Engineer: How does a nanobody grip a surface where aromatic rings lie among histidines, positive charges and exposed backbone? It has to cover the rings while still giving the polar groups partners. The target is the cytochrome b5 heme-binding domain of human neuferricin.

Target sequence: FRLFIPEELSRYRGGPGDPGLYLALLGRVYDVSSGRRHYEPGSHYSGFAGRDASRAFVTGDCSEAGLVDDVSDLSAAEMLTLHNWLSFYEKNYVCVGRVT

Starting nanobody: QVQLQESGGGLVQAGGSLRLSCTTSGFTLKFYVISWFRQAPGEEREFVGEIESSSGEIRYADSVKGRFTISRDNAKNTFYLQMNSLKTEDTAVYYCARGYAGSTDPGDLSNHDPWGQGTQVTVSS

Predicted structure:
Amino acid sequence: FRLFIPEELSRYRGGPGDPGLYLALLGRVYDVSSGRRHYEPGSHYSGFAGRDASRAFVTGDCSEAGLVDDVSDLSAAEMLTLHNWLSFYEKNYVCVGRVT
Amino acid sequence: QVQLQESGGGLVQAGGSLRLSCTTSGFTLKFYVISWFRQAPGEEREFVGEIESSSGEIRYADSVKGRFTISRDNAKNTFYLQMNSLKTEDTAVYYCARGYAGSTDPGDLSNHDPWGQGTQVTVSS
Repeated sequence: FRLFIPEELSRYRGGPGDPGLYLALLGRVYDVSSGRRHYEPGSHYSGFAGRDASRAFVTGDCSEAGLVDDVSDLSAAEMLTLHNWLSFYEKNYVCVGRVT
Repeated sequence: QVQLQESGGGLVQAGGSLRLSCTTSGFTLKFYVISWFRQAPGEEREFVGEIESSSGEIRYADSVKGRFTISRDNAKNTFYLQMNSLKTEDTAVYYCARGYAGSTDPGDLSNHDPWGQGTQVTVSS
């Protein structure tokens, strides 16, 4: 279990020479290497790799402006959606740390 | 409220064709899959195929590959399962379900919620 600053987490994009393939959701960091086809460079969800893009899970905005962790303006229903996603990652992937 | 509704089931002779529909409402489809499962009497629900809503990527179970086709209407709230060259072993209740994109096992029932109520397909010899 590790603490990651965002700059350190950003190195875990699954590319050549990267130390791994991680993403964060609501500050929890998951090793998503077993789902590499979804998150590796060039894949459809590669924008989620190496960052906490919690907001994008409910907005669908995968631009750089949308791949951010700011959930301060989300509704209760949207926050429930994020917690359902968190449950999915917790069941399907290994939590390796948190973002600090 | 999130809802899925299957339709289009019925009785068909072996070698025939049938098209099922899954109408979705009450949720955004981004980062989800729409999956088709089937359940024969006394069996567990088995994966048939899925379409990833954002990318359009489609996956099929080996048992139906080449015979079944998944597609989506222009409004993107209705999904189709076109079943061709039907066999008696295709007889089952067919379900559609919403699944989480990013799953490593498309057949994992626990990664799907909600489920439709099912539509019966019966293939006679």

Analyst: All structures and binding outcomes here are computed, with no experiment behind them. Numbering runs sequentially along each chain and follows no antibody scheme.

Engineer: With the starting nanobody as the working design, what do A101W and S103T do in CDR3?

Analyst: Their predicted effect is negative, so neither is kept. Ala101 touches the target's Tyr45, while tryptophan also reaches His38, Tyr39 and Trp85. Thr103 keeps serine's contacts. In CDR1, however, Lys30 loses target Gly60 and Phe31 loses target Phe57, which suggests that the added bulk unseats a neighbouring loop.

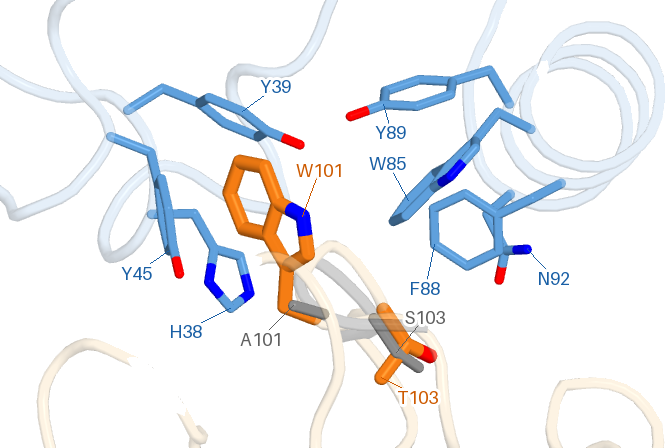
A101W and S103T near target His38, Tyr45, Trp85 and Phe88, with old side chains gray, new ones orange and target residues blue. The close-ups each come from a single predicted structure, whose polar contacts are dashed; the text counts only contacts that most of the models share.

Engineer: What about S103Y with D108Y, both in CDR3?

Analyst: This mutant is expected to be a much weaker binder and is dropped. Neither ring finds a new partner: position 103 still meets target His38 and Phe88, and 108 only grazes Asn92. The binder's Tyr32 loses its hydrogen bond to target Trp85, though the contacts do not explain so large a setback.

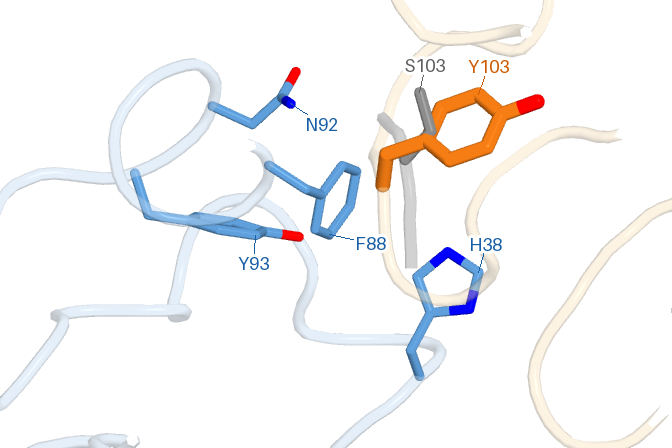
S103Y beside target His38, Phe88, Asn92 and Tyr93.

Engineer: How does S55I in CDR2 fare with N111L in CDR3?

Analyst: The pair is predicted to weaken binding greatly and is discarded. Ile55 rests against target His44, as serine does. Leu111 lies on target Phe88 and Lys91, but its hydrocarbon side chain cannot make asparagine's hydrogen bond to Asn92. The binder's Ser103 also loses its backbone bond to target His38. These polar losses may matter, but the blame cannot be divided between the substitutions.

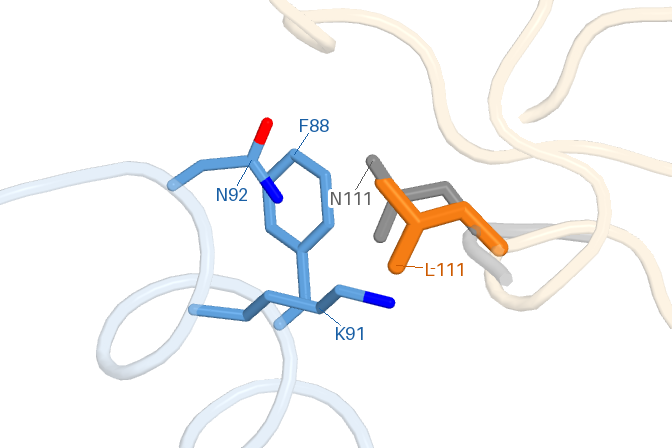
N111L with target Phe88, Lys91 and Asn92.

Engineer: And E52N in CDR2 with Y100V in CDR3?

Analyst: They are expected to hurt badly, so the working design stands. Asn52 hydrogen bonds to target Tyr45, which glutamate simply leans on. Val100 still touches target Trp85 and Phe88, but a short branched side chain probably covers those rings less well than tyrosine. The bond from binder Tyr32 to Trp85 also disappears.

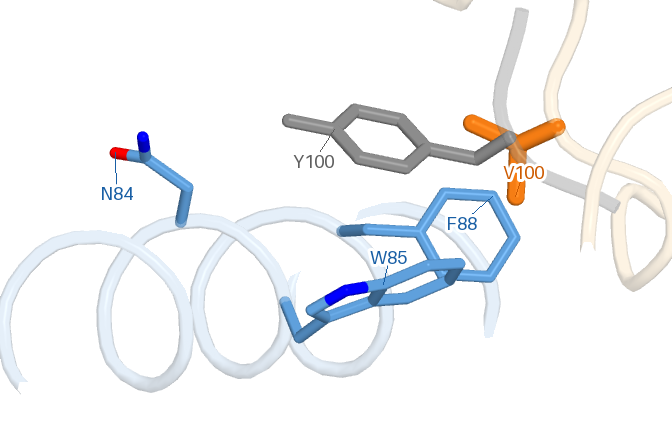
Y100V next to target Asn84, Trp85 and Phe88.

Engineer: What does F31W do alone in CDR1?

Analyst: It is predicted to be neutral, and Phe31 stays. Phenylalanine nestles among the target's Tyr45, Phe48, Phe57, Gly60, Cys62 and Trp85. Tryptophan keeps them all and adds a hydrogen bond to the backbone of target Ala56. This largely aromatic pocket seems to accept a larger ring without rewarding it.

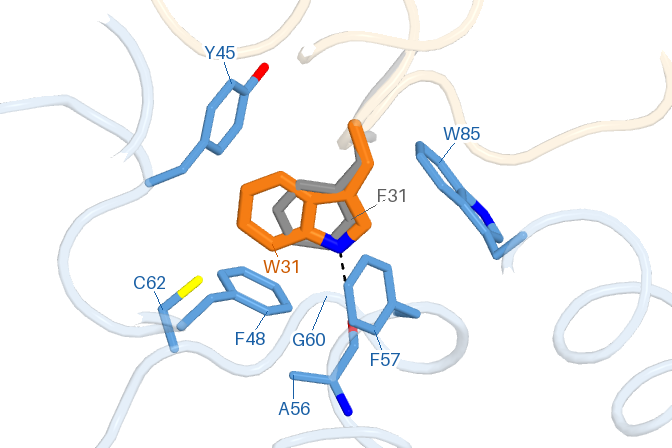
F31W among target Tyr45, Phe48, Ala56, Phe57 and Trp85.

Engineer: What happens with N111D in CDR3?

Analyst: It is predicted to be deleterious and is not kept. Aspartate preserves the contacts with target Phe88 and Asn92 and adds a salt bridge to Lys91, but binder Ser103 loses its backbone bond to target His38. Stripping water from a charge beside an aromatic ring may cost more than the bridge returns.

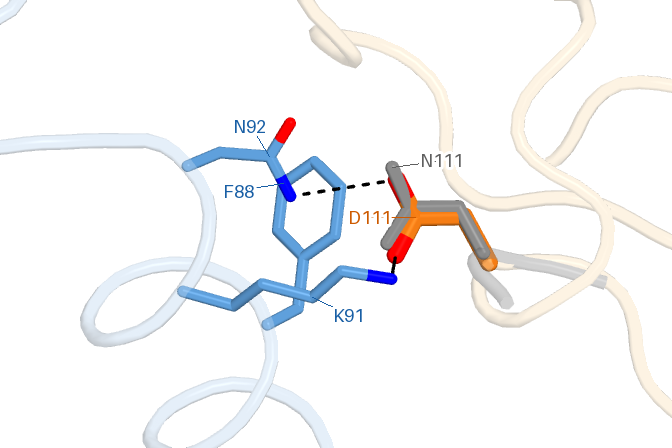
N111D alongside target Phe88, Lys91 and Asn92.

Engineer: Suppose E52L in CDR2 comes with A101M in CDR3.

Analyst: That is expected to be a weaker binder, so both are left behind. Leu52 gives up glutamate's contact with target Tyr45 and only brushes Arg37 and His38. Met101 extends beyond Tyr45 to target His38 and Tyr39, while binder Ser103 loses its bond to His38. As with tryptophan, a larger residue at 101 may crowd the loop, although neither mutant isolates it.

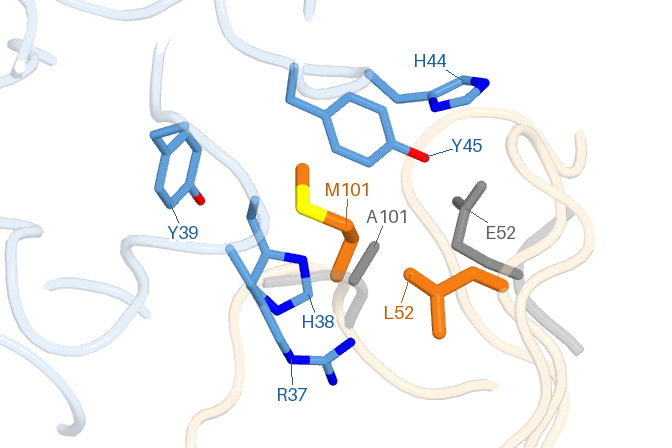
A101M and E52L near target Arg37, His38, Tyr39 and Tyr45.

Engineer: What about S103G by itself in CDR3?

Analyst: It is predicted to strengthen binding, and it enters the working design. Glycine gives up serine's contact with target Phe88 but keeps the backbone bond to His38, and the neighbouring binder Gly102 gains a backbone bond to target Tyr39. Glycine allows backbone angles that other residues resist, which may let the loop settle against the target.

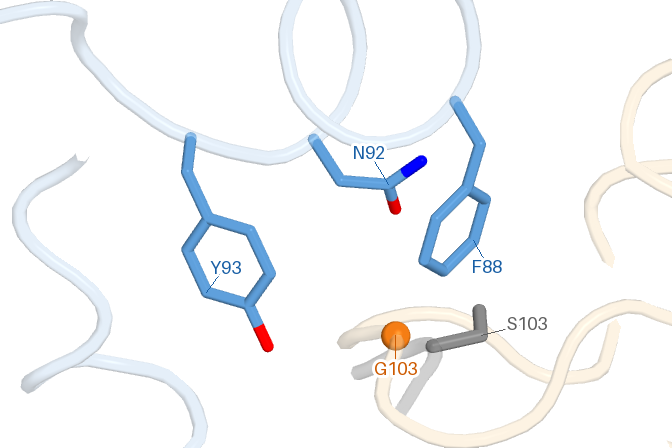
S103G with target Phe88, Asn92 and Tyr93.

Engineer: On that background, how does K30R in CDR1 compare?

Analyst: The predicted effect is neutral, so lysine remains. Arginine, also long and positive, touches target Gly60 and bonds to its backbone just as lysine does. Elsewhere, binder Asp108 gains a salt bridge to target Lys91 while binder Ser110 loses its backbone bond to that residue, and such shifts may cancel.

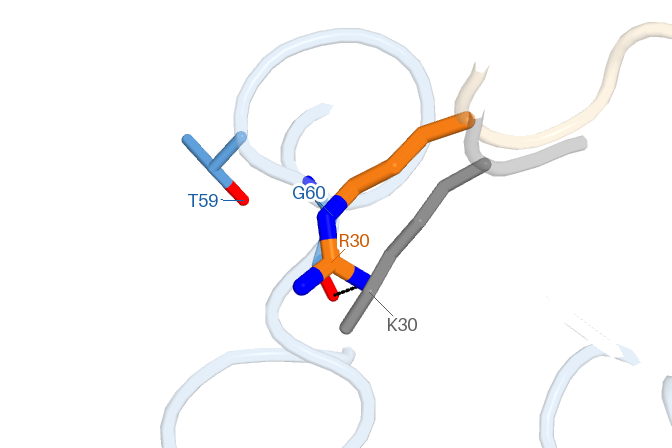
K30R beside target Thr59 and Gly60.

Engineer: And K30W in CDR1 with N111T in CDR3?

Analyst: Predicted binding is about the same, and neither is adopted. Trp30 trades the bond to target Gly60 for contact along Val58, Thr59 and Gly60. Thr111 touches target Phe88 and Lys91 without asparagine's hydrogen bonds to Lys91 and Asn92. Either those bonds are dispensable here or gains elsewhere offset them.

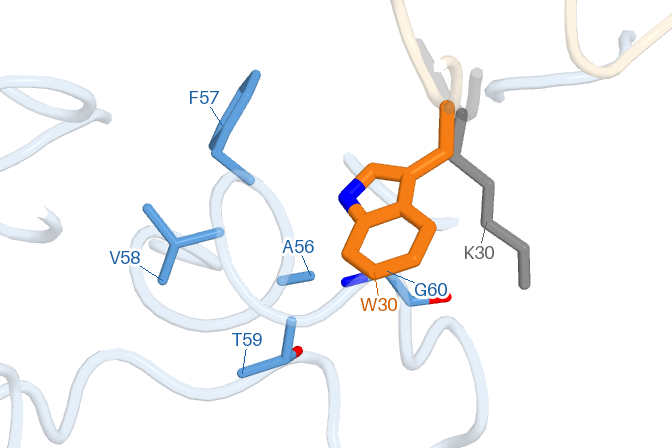
K30W near target Val58, Thr59 and Gly60.

Engineer: What comes of L29D in CDR1 with S55V in CDR2?

Analyst: Together they are expected to help, and both join Gly103 in the working design. Leu29 has no lasting target contact, and Asp29 only skims Thr81. Val55 sits against target His44 like serine, perhaps offering the ring more nonpolar surface. Binder Thr104 gains a hydrogen bond to target Asn92, yet binder Tyr32 leaves Trp85 altogether. The contacts give no clear explanation, and the credit belongs to the pair.

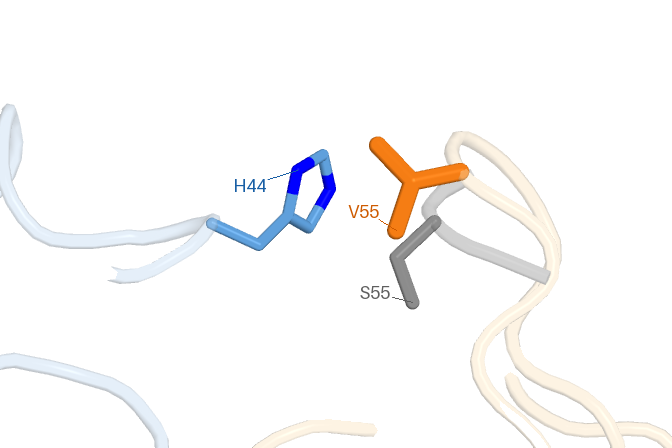
S55V next to target His44.

Engineer: How about D29N in CDR1 with Y100I in CDR3?

Analyst: The predicted effect is strongly negative, so Asp29 and Tyr100 stay. Asn29 loses the faint touch on target Thr81. Ile100 retains target Trp85 and Phe88 but no longer reaches Asn84, and binder Glu57 loses its salt bridge to target Arg37. Both mutants that swap Tyr100 for a branched aliphatic residue fare very poorly, which points to the ring, though each carries another substitution.

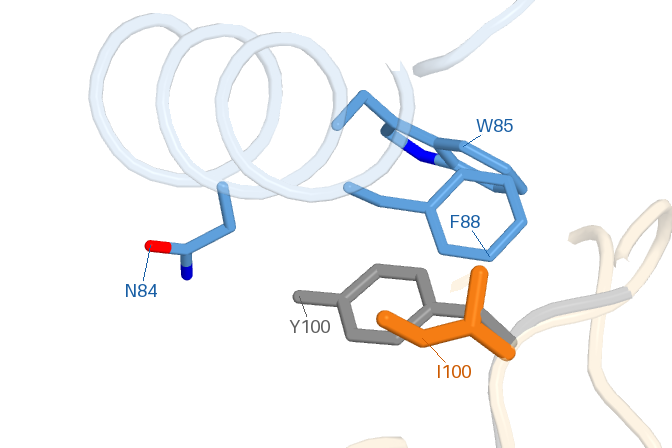
Y100I with target Asn84, Trp85 and Phe88.

Engineer: What if K30R in CDR1 is paired with T104P in CDR3?

Analyst: This is predicted to be slightly beneficial, and both are carried forward. Arg30 keeps lysine's contacts with target Thr59 and Gly60 and adds a bond to the Thr59 backbone. Pro104 gives up threonine's hydrogen bonds to target Asn92 but lies against Ser34, Asn92 and Tyr93. Proline may steady the loop by restricting its backbone. K30R alone is neutral on an earlier background, which hints at a role for proline without proving it.

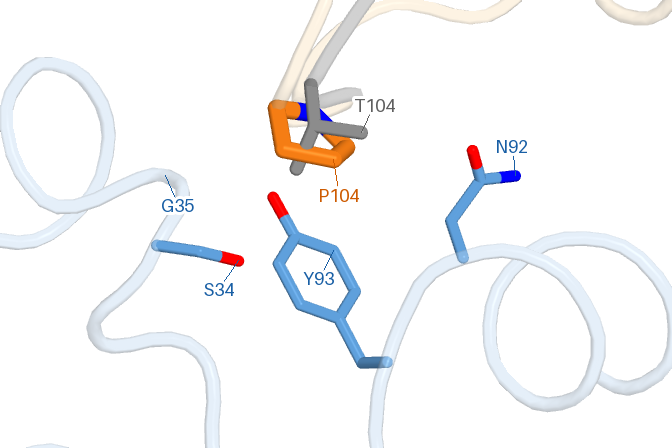
T104P among target Ser34, Gly35, Asn92 and Tyr93.

Engineer: What does F31L do in CDR1?

Analyst: It is expected to neither help nor hurt, and Phe31 is retained. Leucine keeps target Gly60 and Trp85 but loses Tyr45, Phe48, Phe57 and Cys62. The contacts do not explain why that costs so little. Taken with the tryptophan result, it shows that a residue with many neighbours can still be replaceable.

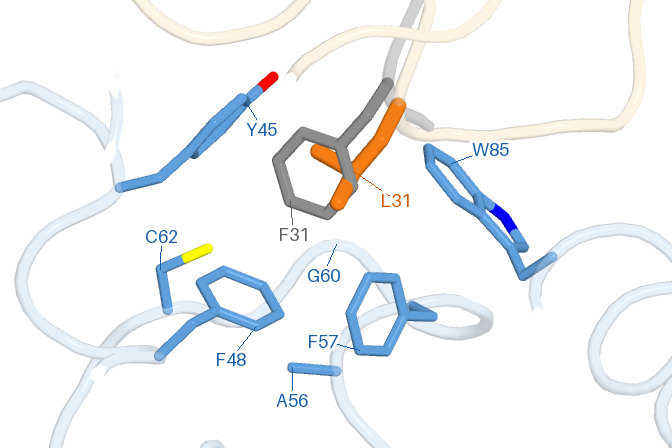
F31L amid target Tyr45, Phe48, Phe57, Gly60 and Trp85.

Engineer: And S54Y in CDR2 with D108T in CDR3?

Analyst: They are predicted to be neutral and are set aside. Ser54 hardly reaches target Tyr45, whereas tyrosine rests on it and on Cys62. Position 108 stays at the fringe of target Asn92. Binder Ser110 and Asn111 lose hydrogen bonds to target Lys91, possibly offsetting the added surface.

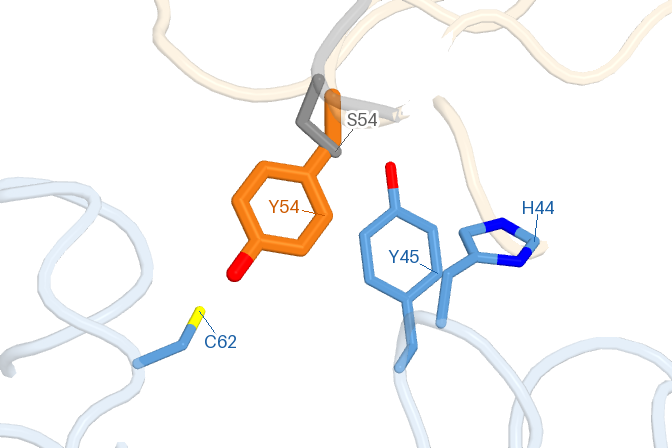
S54Y beside target His44, Tyr45 and Cys62.

Engineer: How do G103Q and S110E fare in CDR3?

Analyst: No real change in binding is predicted, so the working design holds. Gln103 keeps the backbone bond to target His38 and adds contact with Phe88, while binder Gly102 loses its bond to target Tyr39. Glu110 replaces serine's side-chain hydrogen bond to target Lys91 with a salt bridge. Gains may balance losses, so glycine is not the only workable residue at 103.

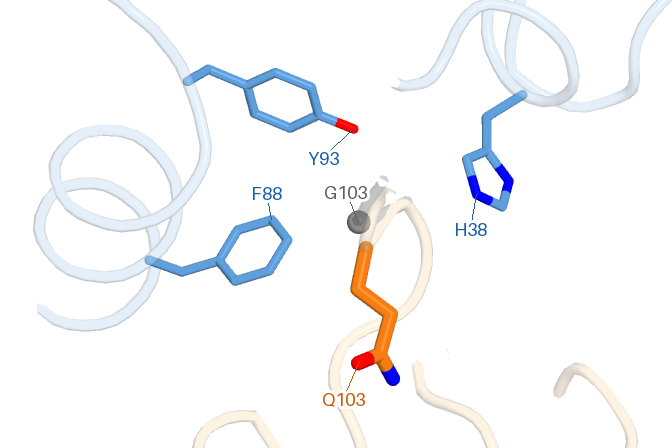
G103Q near target His38, Phe88 and Tyr93.

Engineer: What about R30I in CDR1?

Analyst: Its predicted effect is negligible, and arginine stays. Isoleucine loses target Thr59, hydrogen bond included, but still touches Gly60, and binder Glu57 regains its bridge to target Arg37. Position 30 apparently does not need a positive charge.

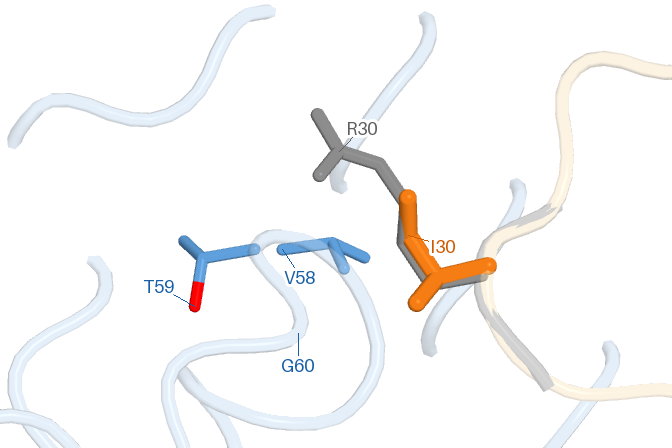
R30I alongside target Val58, Thr59 and Gly60.

Engineer: What follows from G102L with S110D in CDR3?

Analyst: The mutant is predicted to weaken binding and is rejected. Leu102 keeps the backbone bonds to target Tyr39 and Tyr93 and adds contact with His38, Tyr45 and Trp85. Asp110 retains only the backbone bond to target Lys91. In CDR2, Glu50 loses its bridge to target Arg37, and Glu52 leaves target His44 and Tyr45. Leucine may be displacing that loop, though the aspartate could also contribute.

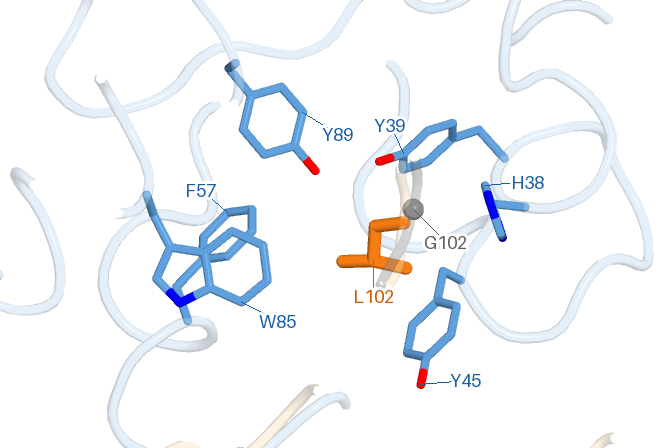
G102L among target His38, Tyr39, Tyr45 and Trp85.

Engineer: And R59D in CDR2?

Analyst: It is predicted to be neutral and is not adopted. The binder's Arg59 lies against target Arg37 despite their like charges, and aspartate turns that into a salt bridge. However, binder Glu50 loses its own bridge to Arg37, so one acidic partner may simply replace another.

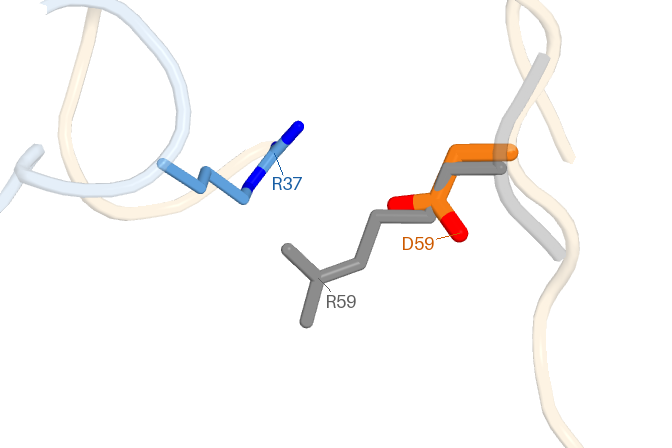
R59D next to target Arg37.

Engineer: Which design comes out best overall?

Analyst: The one carrying L29D, K30R, S55V, S103G and T104P. It is expected to be a much stronger binder than the start, and its interface is modelled with confidence.

Final sequence: QVQLQESGGGLVQAGGSLRLSCTTSGFTDRFYVISWFRQAPGEEREFVGEIESSVGEIRYADSVKGRFTISRDNAKNTFYLQMNSLKTEDTAVYYCARGYAGGPDPGDLSNHDPWGQGTQVTVSS

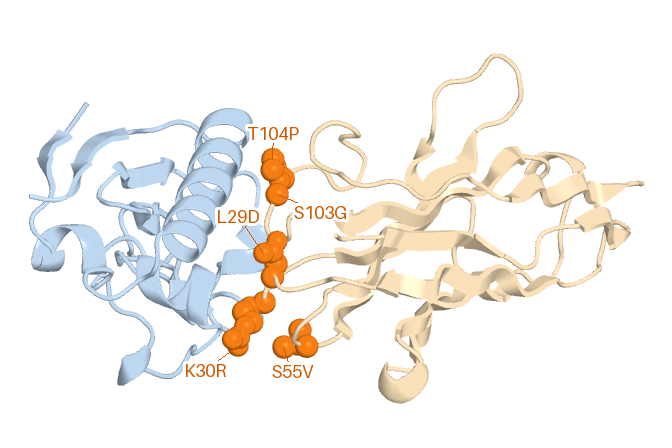
The whole final complex, with the target pale blue, the binder pale orange and side chains that differ from the start as orange spheres.

Engineer: So what does this target want from a binder?

Analyst: The predictions favor a CDR3 with an aromatic anchor followed by a compact stretch. Tyr100 covers target Trp85 and Phe88, and Ala101 meets Tyr45. Gly102 and Gly103 offer their backbone to target His38, Tyr39 and Tyr93, while Pro104 rests on Ser34, Asn92 and Tyr93. Further along, the neutral polar Ser110 and Asn111 suit the patch formed by target Lys91 and Asn92.

In CDR1, position 31 meets the aromatic pocket, with phenylalanine, tryptophan and leucine faring alike, and position 30 accepts varied chemistry. Asp29 is favored together with Val55 in CDR2, which lies on target His44. The binder's Glu52 holds target Tyr45, and its Glu50 pairs with target Arg37.

The predictions argue against valine or isoleucine at binder position 100, bulk at 101 or 102, tyrosine at 103, and aspartate or leucine at 111, although of these only N111D is seen alone. An added contact or salt bridge is often paid for elsewhere in the interface, so each is best judged by whether the other loops stay seated.